Mutations in a minibinder against the flagellar rod protein FlgB

The target, flagellar basal body rod protein FlgB: MQITTQMADELERYLKLSTLELKLTAQNMANVDTPGYRTMGFDFETEMKRSVGELEAQRRAEEEGTEMPAEPGIAVGQVDHLLERPDGNNVSMDREGLNMAQAQLQFRAGVELLKHEYSTVMDAIHVDQK

The starting design, a 73-residue minibinder: DYPELIREARAAYEEARRQGDRANESKALRQLLFYLVYSGDPDAIAEAERLSRDSPIARMTFLIAMHEYRRRQ

Predicted starting complex, target first:
Amino acid sequence: MQITTQMADELERYLKLSTLELKLTAQNMANVDTPGYRTMGFDFETEMKRSVGELEAQRRAEEEGTEMPAEPGIAVGQVDHLLERPDGNNVSMDREGLNMAQAQLQFRAGVELLKHEYSTVMDAIHVDQK
Amino acid sequence: DYPELIREARAAYEEARRQGDRANESKALRQLLFYLVYSGDPDAIAEAERLSRDSPIARMTFLIAMHEYRRRQ
Repeated sequence: MQITTQMADELERYLKLSTLELKLTAQNMANVDTPGYRTMGFDFETEMKRSVGELEAQRRAEEEGTEMPAEPGIAVGQVDHLLERPDGNNVSMDREGLNMAQAQLQFRAGVELLKHEYSTVMDAIHVDQK
Repeated sequence: DYPELIREARAAYEEARRQGDRANESKALRQLLFYLVYSGDPDAIAEAERLSRDSPIARMTFLIAMHEYRRRQ
């Protein structure tokens, strides 16, 4: 039986959102010269809060023997208030480049913490406390 | 390098807060937390811990940054 912690569950949701962040950033950068293209993004805070709330609701539903409705997808949309070129494209390579570097760093660091959480759980299952 | 990154991220964070722009506030805060921790400056890390109390997402980001920073030492 696999035992997960609330921390590991939330961290997995965080990492899923980080993956989408990386994908959208790469997509934006690929379209820096596409006439009319608008930078795509999502509200990480809102989506993370929703995802954590979903985890808690799932735990209650399992305890009560009820089903949860399907969750809606992540709300991806255009990023406003960026400098816009005459063709309507508002992609900033400097902004997207920094976003890419930061998202990669956060993702890699988050994976290391997730590995640590699973290692700690596995040790607790196999070894009595000293 | 980190002083410049911290200054830019802090300015973005404070501007987003003034405007009530929660999405950009969260993004800037996450960037700021990582830069503060990775700078290795004890005063910066203390500030990062304090800022991390603002939300569960900020706390998660701080824990991630601290774990990776310590792993690399």

The site on FlgB is mostly helical. It combines largely nonpolar residues (Met7, Leu11, Tyr14, Phe44, Leu105, Ala109) with polar and charged ones (Glu21, Gln102, Gln106, Glu112), and includes loops around Phe42 and Val79. The binder faces it with helices 2 and 4.

Every structure and every change in binding described here is a computed prediction, not a measurement. Each mutant is made from, and compared with, the working design, meaning the best design up to that point.

1. What happens when Ser26→Arg in helix 2 is combined with Ile64→Leu in helix 4? Predicted binding is much weaker. The binder's Ser26 only grazes target Glu45, whereas Ile64 nestles against target Leu11, Tyr14, Ala109 and Gly110. Leucine may fit that surface poorly, or arginine may be too bulky, but the mutant has no reliable bound structure and neither mutation can be singled out.

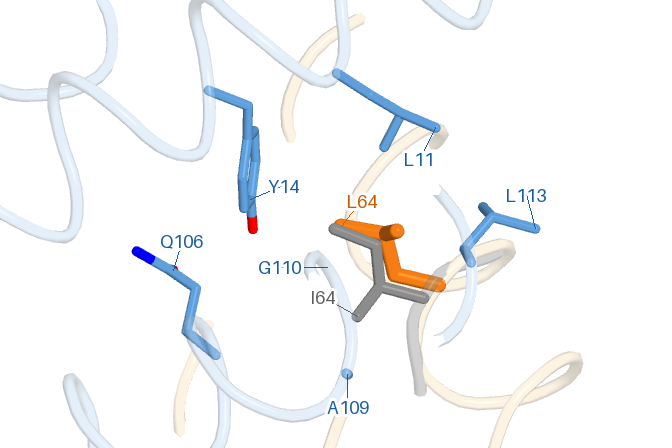
Ile64→Leu, with the old side chain in gray, the new one in orange and target residues, including Leu11, Tyr14 and Ala109, in blue. Dashes in these pictures mark polar contacts in a single prediction; some don't hold up in repeat predictions, and the text doesn't count them.

2. How does the binder respond to Thr61→Phe in helix 4? The result is a large predicted loss. Thr61 forms a hydrogen bond with target Tyr14, and the mutant cannot be placed on FlgB with confidence. Phenylalanine lacks the hydroxyl for that bond, and its ring probably crowds the site too.

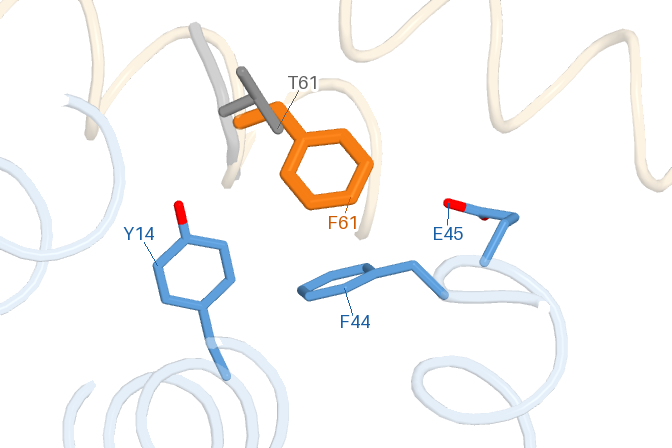
Thr61→Phe beside target Tyr14, Phe44 and Glu45.

3. What is the effect of Ala23→Tyr in helix 2 together with Ile64→Trp? The pair is predicted to be very harmful. The binder's Ala23 has no lasting contact to lose, but Ile64 lies against target Ala109 and Gly110, where tryptophan may be too large. With both positions changed and no dependable model of the complex, that explanation is tentative.

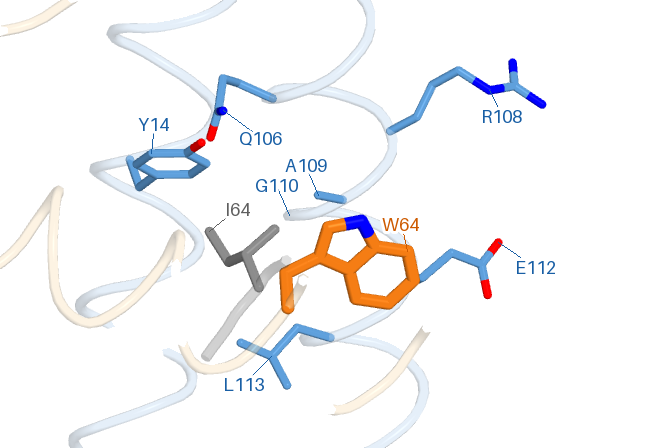
Ile64→Trp among target Tyr14, Ala109, Gly110 and Leu113.

4. Near the end of helix 4, what do Arg71→Val and Arg72→Phe do? They make predicted binding far weaker. Arg71 rests on target Glu112, and Arg72 just brushes target Leu105. Removing positive charge near a glutamate could contribute, although the mutant's placement is too uncertain to show which mutation matters.

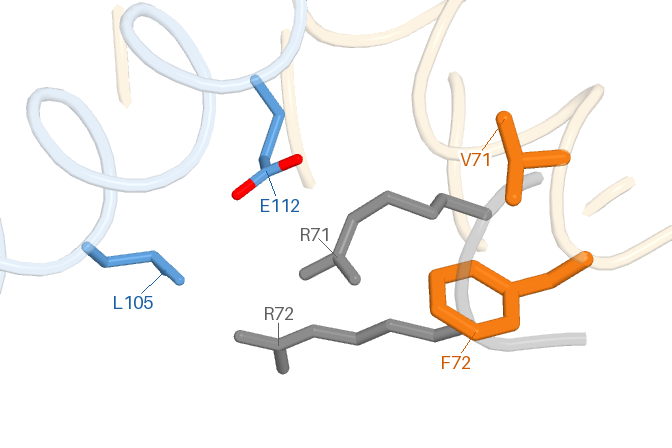
Arg71→Val and Arg72→Phe with target Leu105 and Glu112.

5. How does a mutant with Arg30→Tyr in helix 2 and Leu63→His in helix 4 fare? It shows a large predicted loss and has no convincing bound arrangement. Arg30 makes a salt bridge to target Glu21, lies against Phe44 and hydrogen-bonds to Gln106, while the binder's Leu63 covers target Met7. Tyrosine cannot form the salt bridge and histidine is more polar than leucine, so either or both may be responsible.

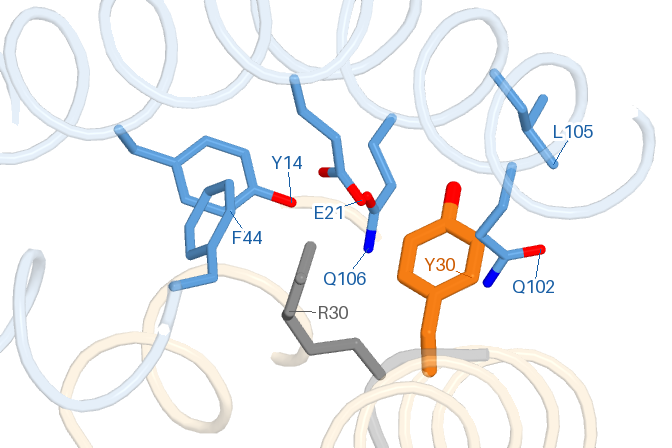
Arg30→Tyr near target Tyr14, Glu21, Phe44 and Gln106.

6. What follows from Arg71→Glu alone? Predicted binding is weaker. Arginine leans on target Glu112, but the new glutamate keeps no consistent contact with FlgB. Repulsion between the two acidic side chains is a likely reason.

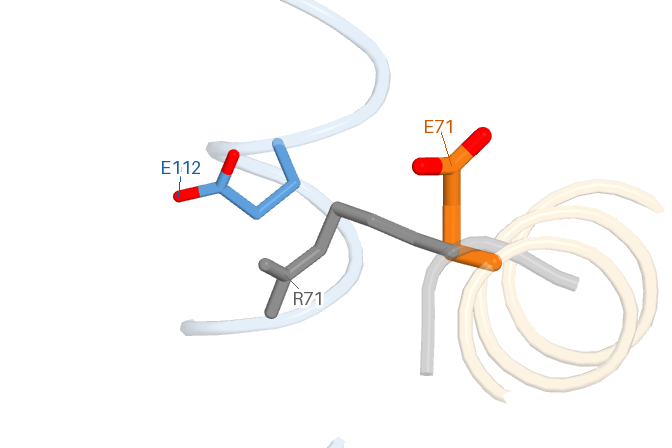
Arg71→Glu with target Glu112.

7. What if Arg30→Asp is paired with Arg72→Gln? This combination is predicted to be very harmful. Aspartate puts a negative charge where Arg30 pairs with target Glu21, while the binder's Arg72 has only a glancing contact with target Leu105. The charge reversal is the likelier cause, but it is not tested alone and the complex cannot be modelled reliably.

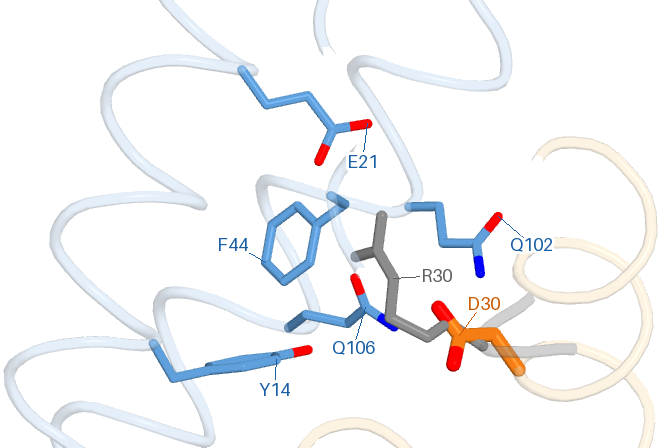
Arg30→Asp near target Glu21, Phe44 and Gln106.

8. How does Glu68→Tyr in helix 4 compare with the working design? It brings a predicted loss. Glutamate sits against target Ala109, and tyrosine keeps that contact while also reaching target Leu105. The contacts do not explain the loss, a reminder that touching more of the target need not help.

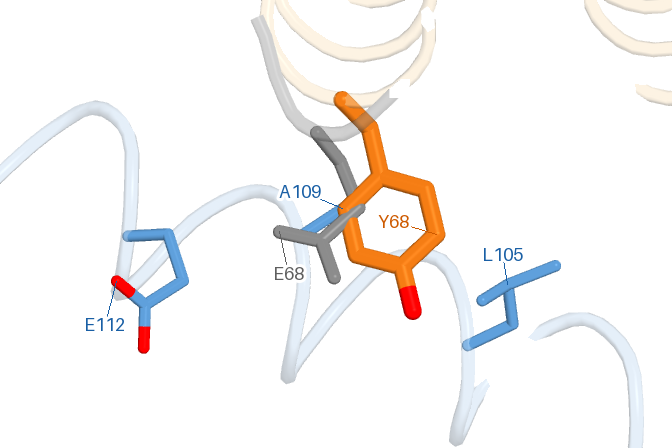
Glu68→Tyr beside target Leu105, Ala109 and Glu112.

9. What does Ile64→Gly do? It is predicted to be harmful. The close fit against target Leu11, Tyr14, Ala109 and Gly110 gives way to faint contact with Ala109 and Leu113, and the binder's Glu68 now lies near the like charge of target Glu112. Glycine probably leaves a gap in the nonpolar packing and may also loosen the helix.

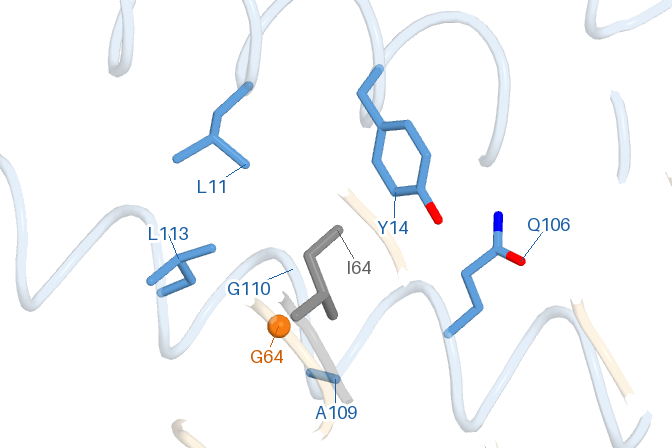
Ile64→Gly among target Leu11, Tyr14, Ala109 and Leu113.

10. What is the outcome of Arg30→Val? Predicted binding weakens. Valine settles against target Gln102 and Gln106 but gives up the salt bridge to Glu21, the hydrogen bond to Gln106 and the contact with Phe44. Elsewhere in the binder, Ser55 meets target Glu45, while Thr61 loses its bond to target Tyr14 and Arg71 parts from target Glu112. The new contacts apparently do not make up for the old.

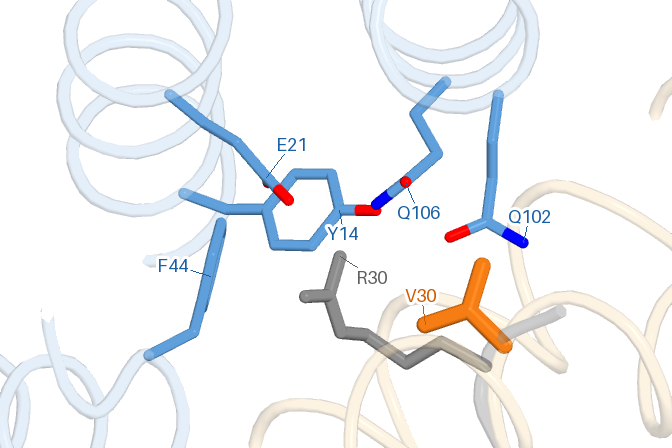
Arg30→Val near target Glu21, Phe44, Gln102 and Gln106.

11. How does the binder respond to Ala23→Ile, early in helix 2? Predicted binding is much stronger. Where alanine makes no lasting contact, isoleucine reaches target loop residues Gly41, Phe42 and Val79, probably burying nonpolar surface that alanine leaves open. The binder's Asp21 also meets target His81, its Arg22 hydrogen-bonds to target Thr46, and its Lys27 is no longer close to the like charge of target Arg95. This mutant becomes the working design.

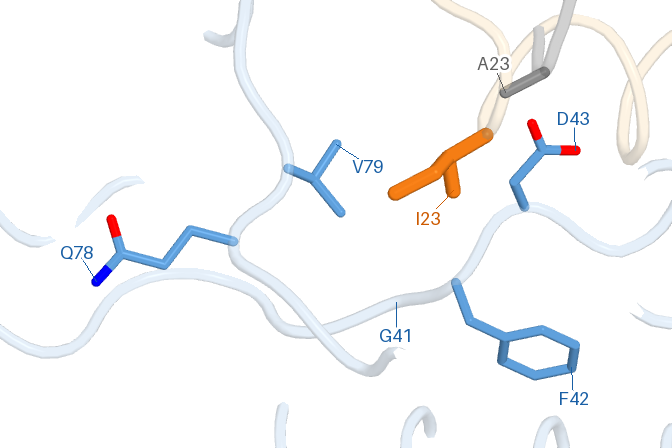
Ala23→Ile with target Gly41, Phe42, Asp43 and Val79.

12. What comes of Tyr35→Phe in helix 2? It is predicted to be harmless, with no clear gain either. Tyrosine hydrogen-bonds to target Gln102, whereas phenylalanine only skims it. That bond seems to add little, perhaps because water can satisfy the same groups. The working design keeps Tyr35.

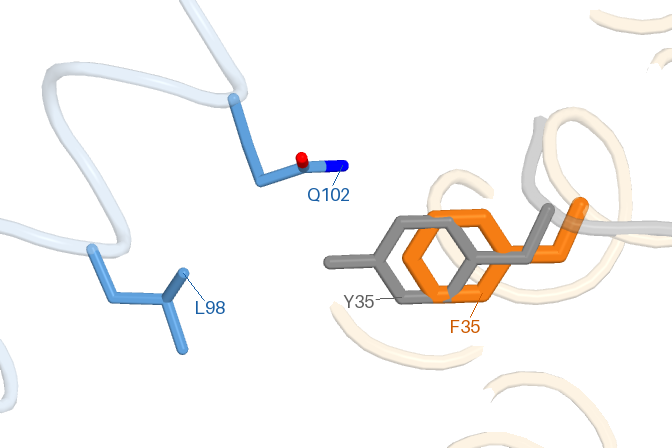
Tyr35→Phe beside target Leu98 and Gln102.

13. What happens with Ser26→Ala and Arg30→Leu together? The pair is predicted to be helpful. Alanine, like serine, lightly touches target Phe44 and Glu45. Leucine trades arginine's links to target Glu21, Phe44 and Gln106 for slight contact with Tyr14, Gln102 and Gln106, so the contacts do not account for the gain. Alanine's preference for helices may help, but neither mutation can be credited alone. Both pass into the working design.

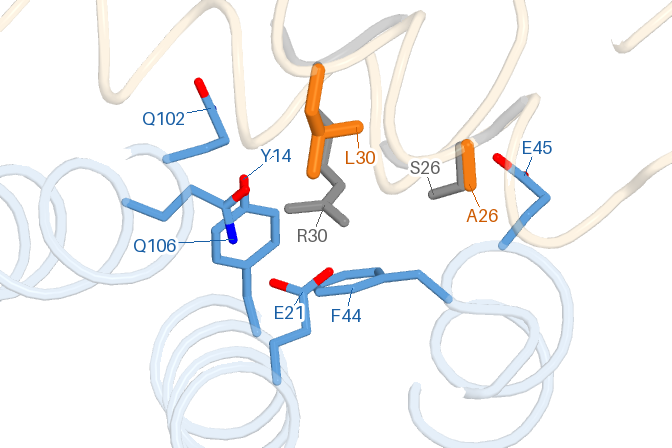
Arg30→Leu and Ser26→Ala with target Tyr14, Glu21, Phe44, Glu45 and Gln106.

14. At the start of helix 4, what does Pro56→Ser do? It causes a large predicted loss. Proline lies against target Lys49, and with serine no trustworthy bound structure emerges. Besides making that contact, the rigid proline ring may set the local backbone and so position the helix.

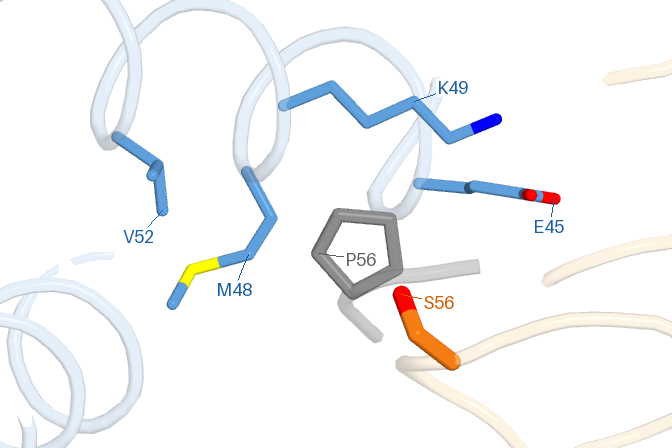
Pro56→Ser near target Glu45, Met48, Lys49 and Val52.

15. How does a mutant with Lys27→Thr and Leu30→Arg in helix 2 fare? Predicted binding is essentially unchanged. In the working design, Lys27 forms a salt bridge with target Glu21 and rests on Asn99, both of which threonine hardly reaches. The restored Arg30 takes over the bridge, hydrogen-bonds to target Tyr14 and Gln106, and contacts Phe44. The two effects may cancel, and neither mutation is kept.

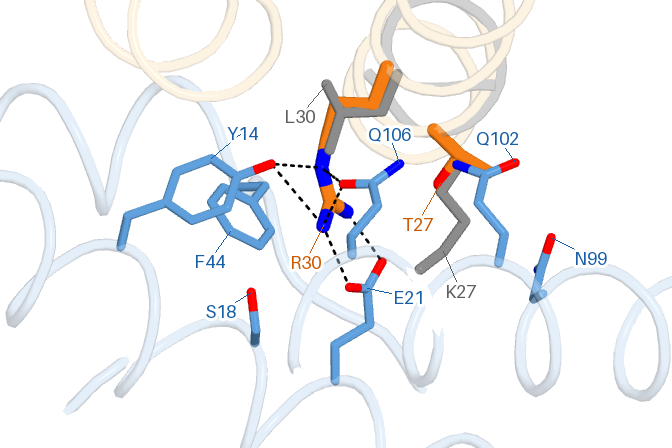
Leu30→Arg and Lys27→Thr with target Tyr14, Glu21, Phe44, Asn99 and Gln106.

16. What is the effect of Leu30→Thr? Predicted binding is weaker. Threonine sits more closely against target Gln102 and Gln106 than leucine does, though the light touch on target Tyr14 is gone. Like valine, it branches next to the backbone, a shape that may suit this helical position poorly.

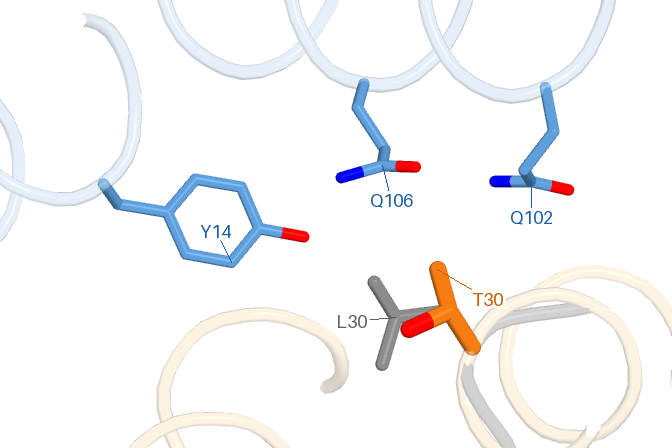
Leu30→Thr beside target Tyr14, Gln102 and Gln106.

The best design overall is mutant 13, which carries Ala23→Ile, Ser26→Ala and Arg30→Leu. Its predicted binding is much stronger than that of the starting design.

Its sequence: DYPELIREARAAYEEARRQGDRINEAKALLQLLFYLVYSGDPDAIAEAERLSRDSPIARMTFLIAMHEYRRRQ

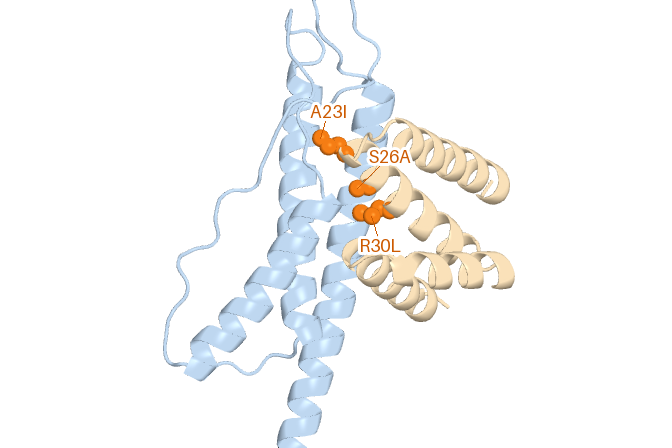
The whole final complex, with FlgB in pale blue, the binder in pale orange and the side chains that differ from the start as orange spheres.

Against FlgB, the predictions favor a binder that covers the target's loops as well as its helices. On helix 2, the clearest gain comes from isoleucine at position 23, a nonpolar side chain long enough to reach target Phe42 and Val79. Binder Ala26 and Leu30 do well together, with Lys27 supplying a positive partner for target Glu21. Arg30 alongside Thr27 serves about equally well, and position 35 accepts tyrosine or phenylalanine.

On helix 4, the predictions favor proline at 56, the small hydroxyl-bearing threonine at 61 for target Tyr14, isoleucine at 64 for the surface around target Leu11 and Ala109, and arginine at 71 beside target Glu112. The binder's Phe34, Ile57, Met60 and His67 also line the modelled interface, but no mutant tests them.

The single mutations argue against serine at binder position 56, a bulky ring at 61 or 68, glycine at 64, a negative charge at 71, and valine or threonine at 30. Leucine or tryptophan at 64 and tyrosine or aspartate at 30 also call for caution, although their large predicted losses occur only alongside a second mutation.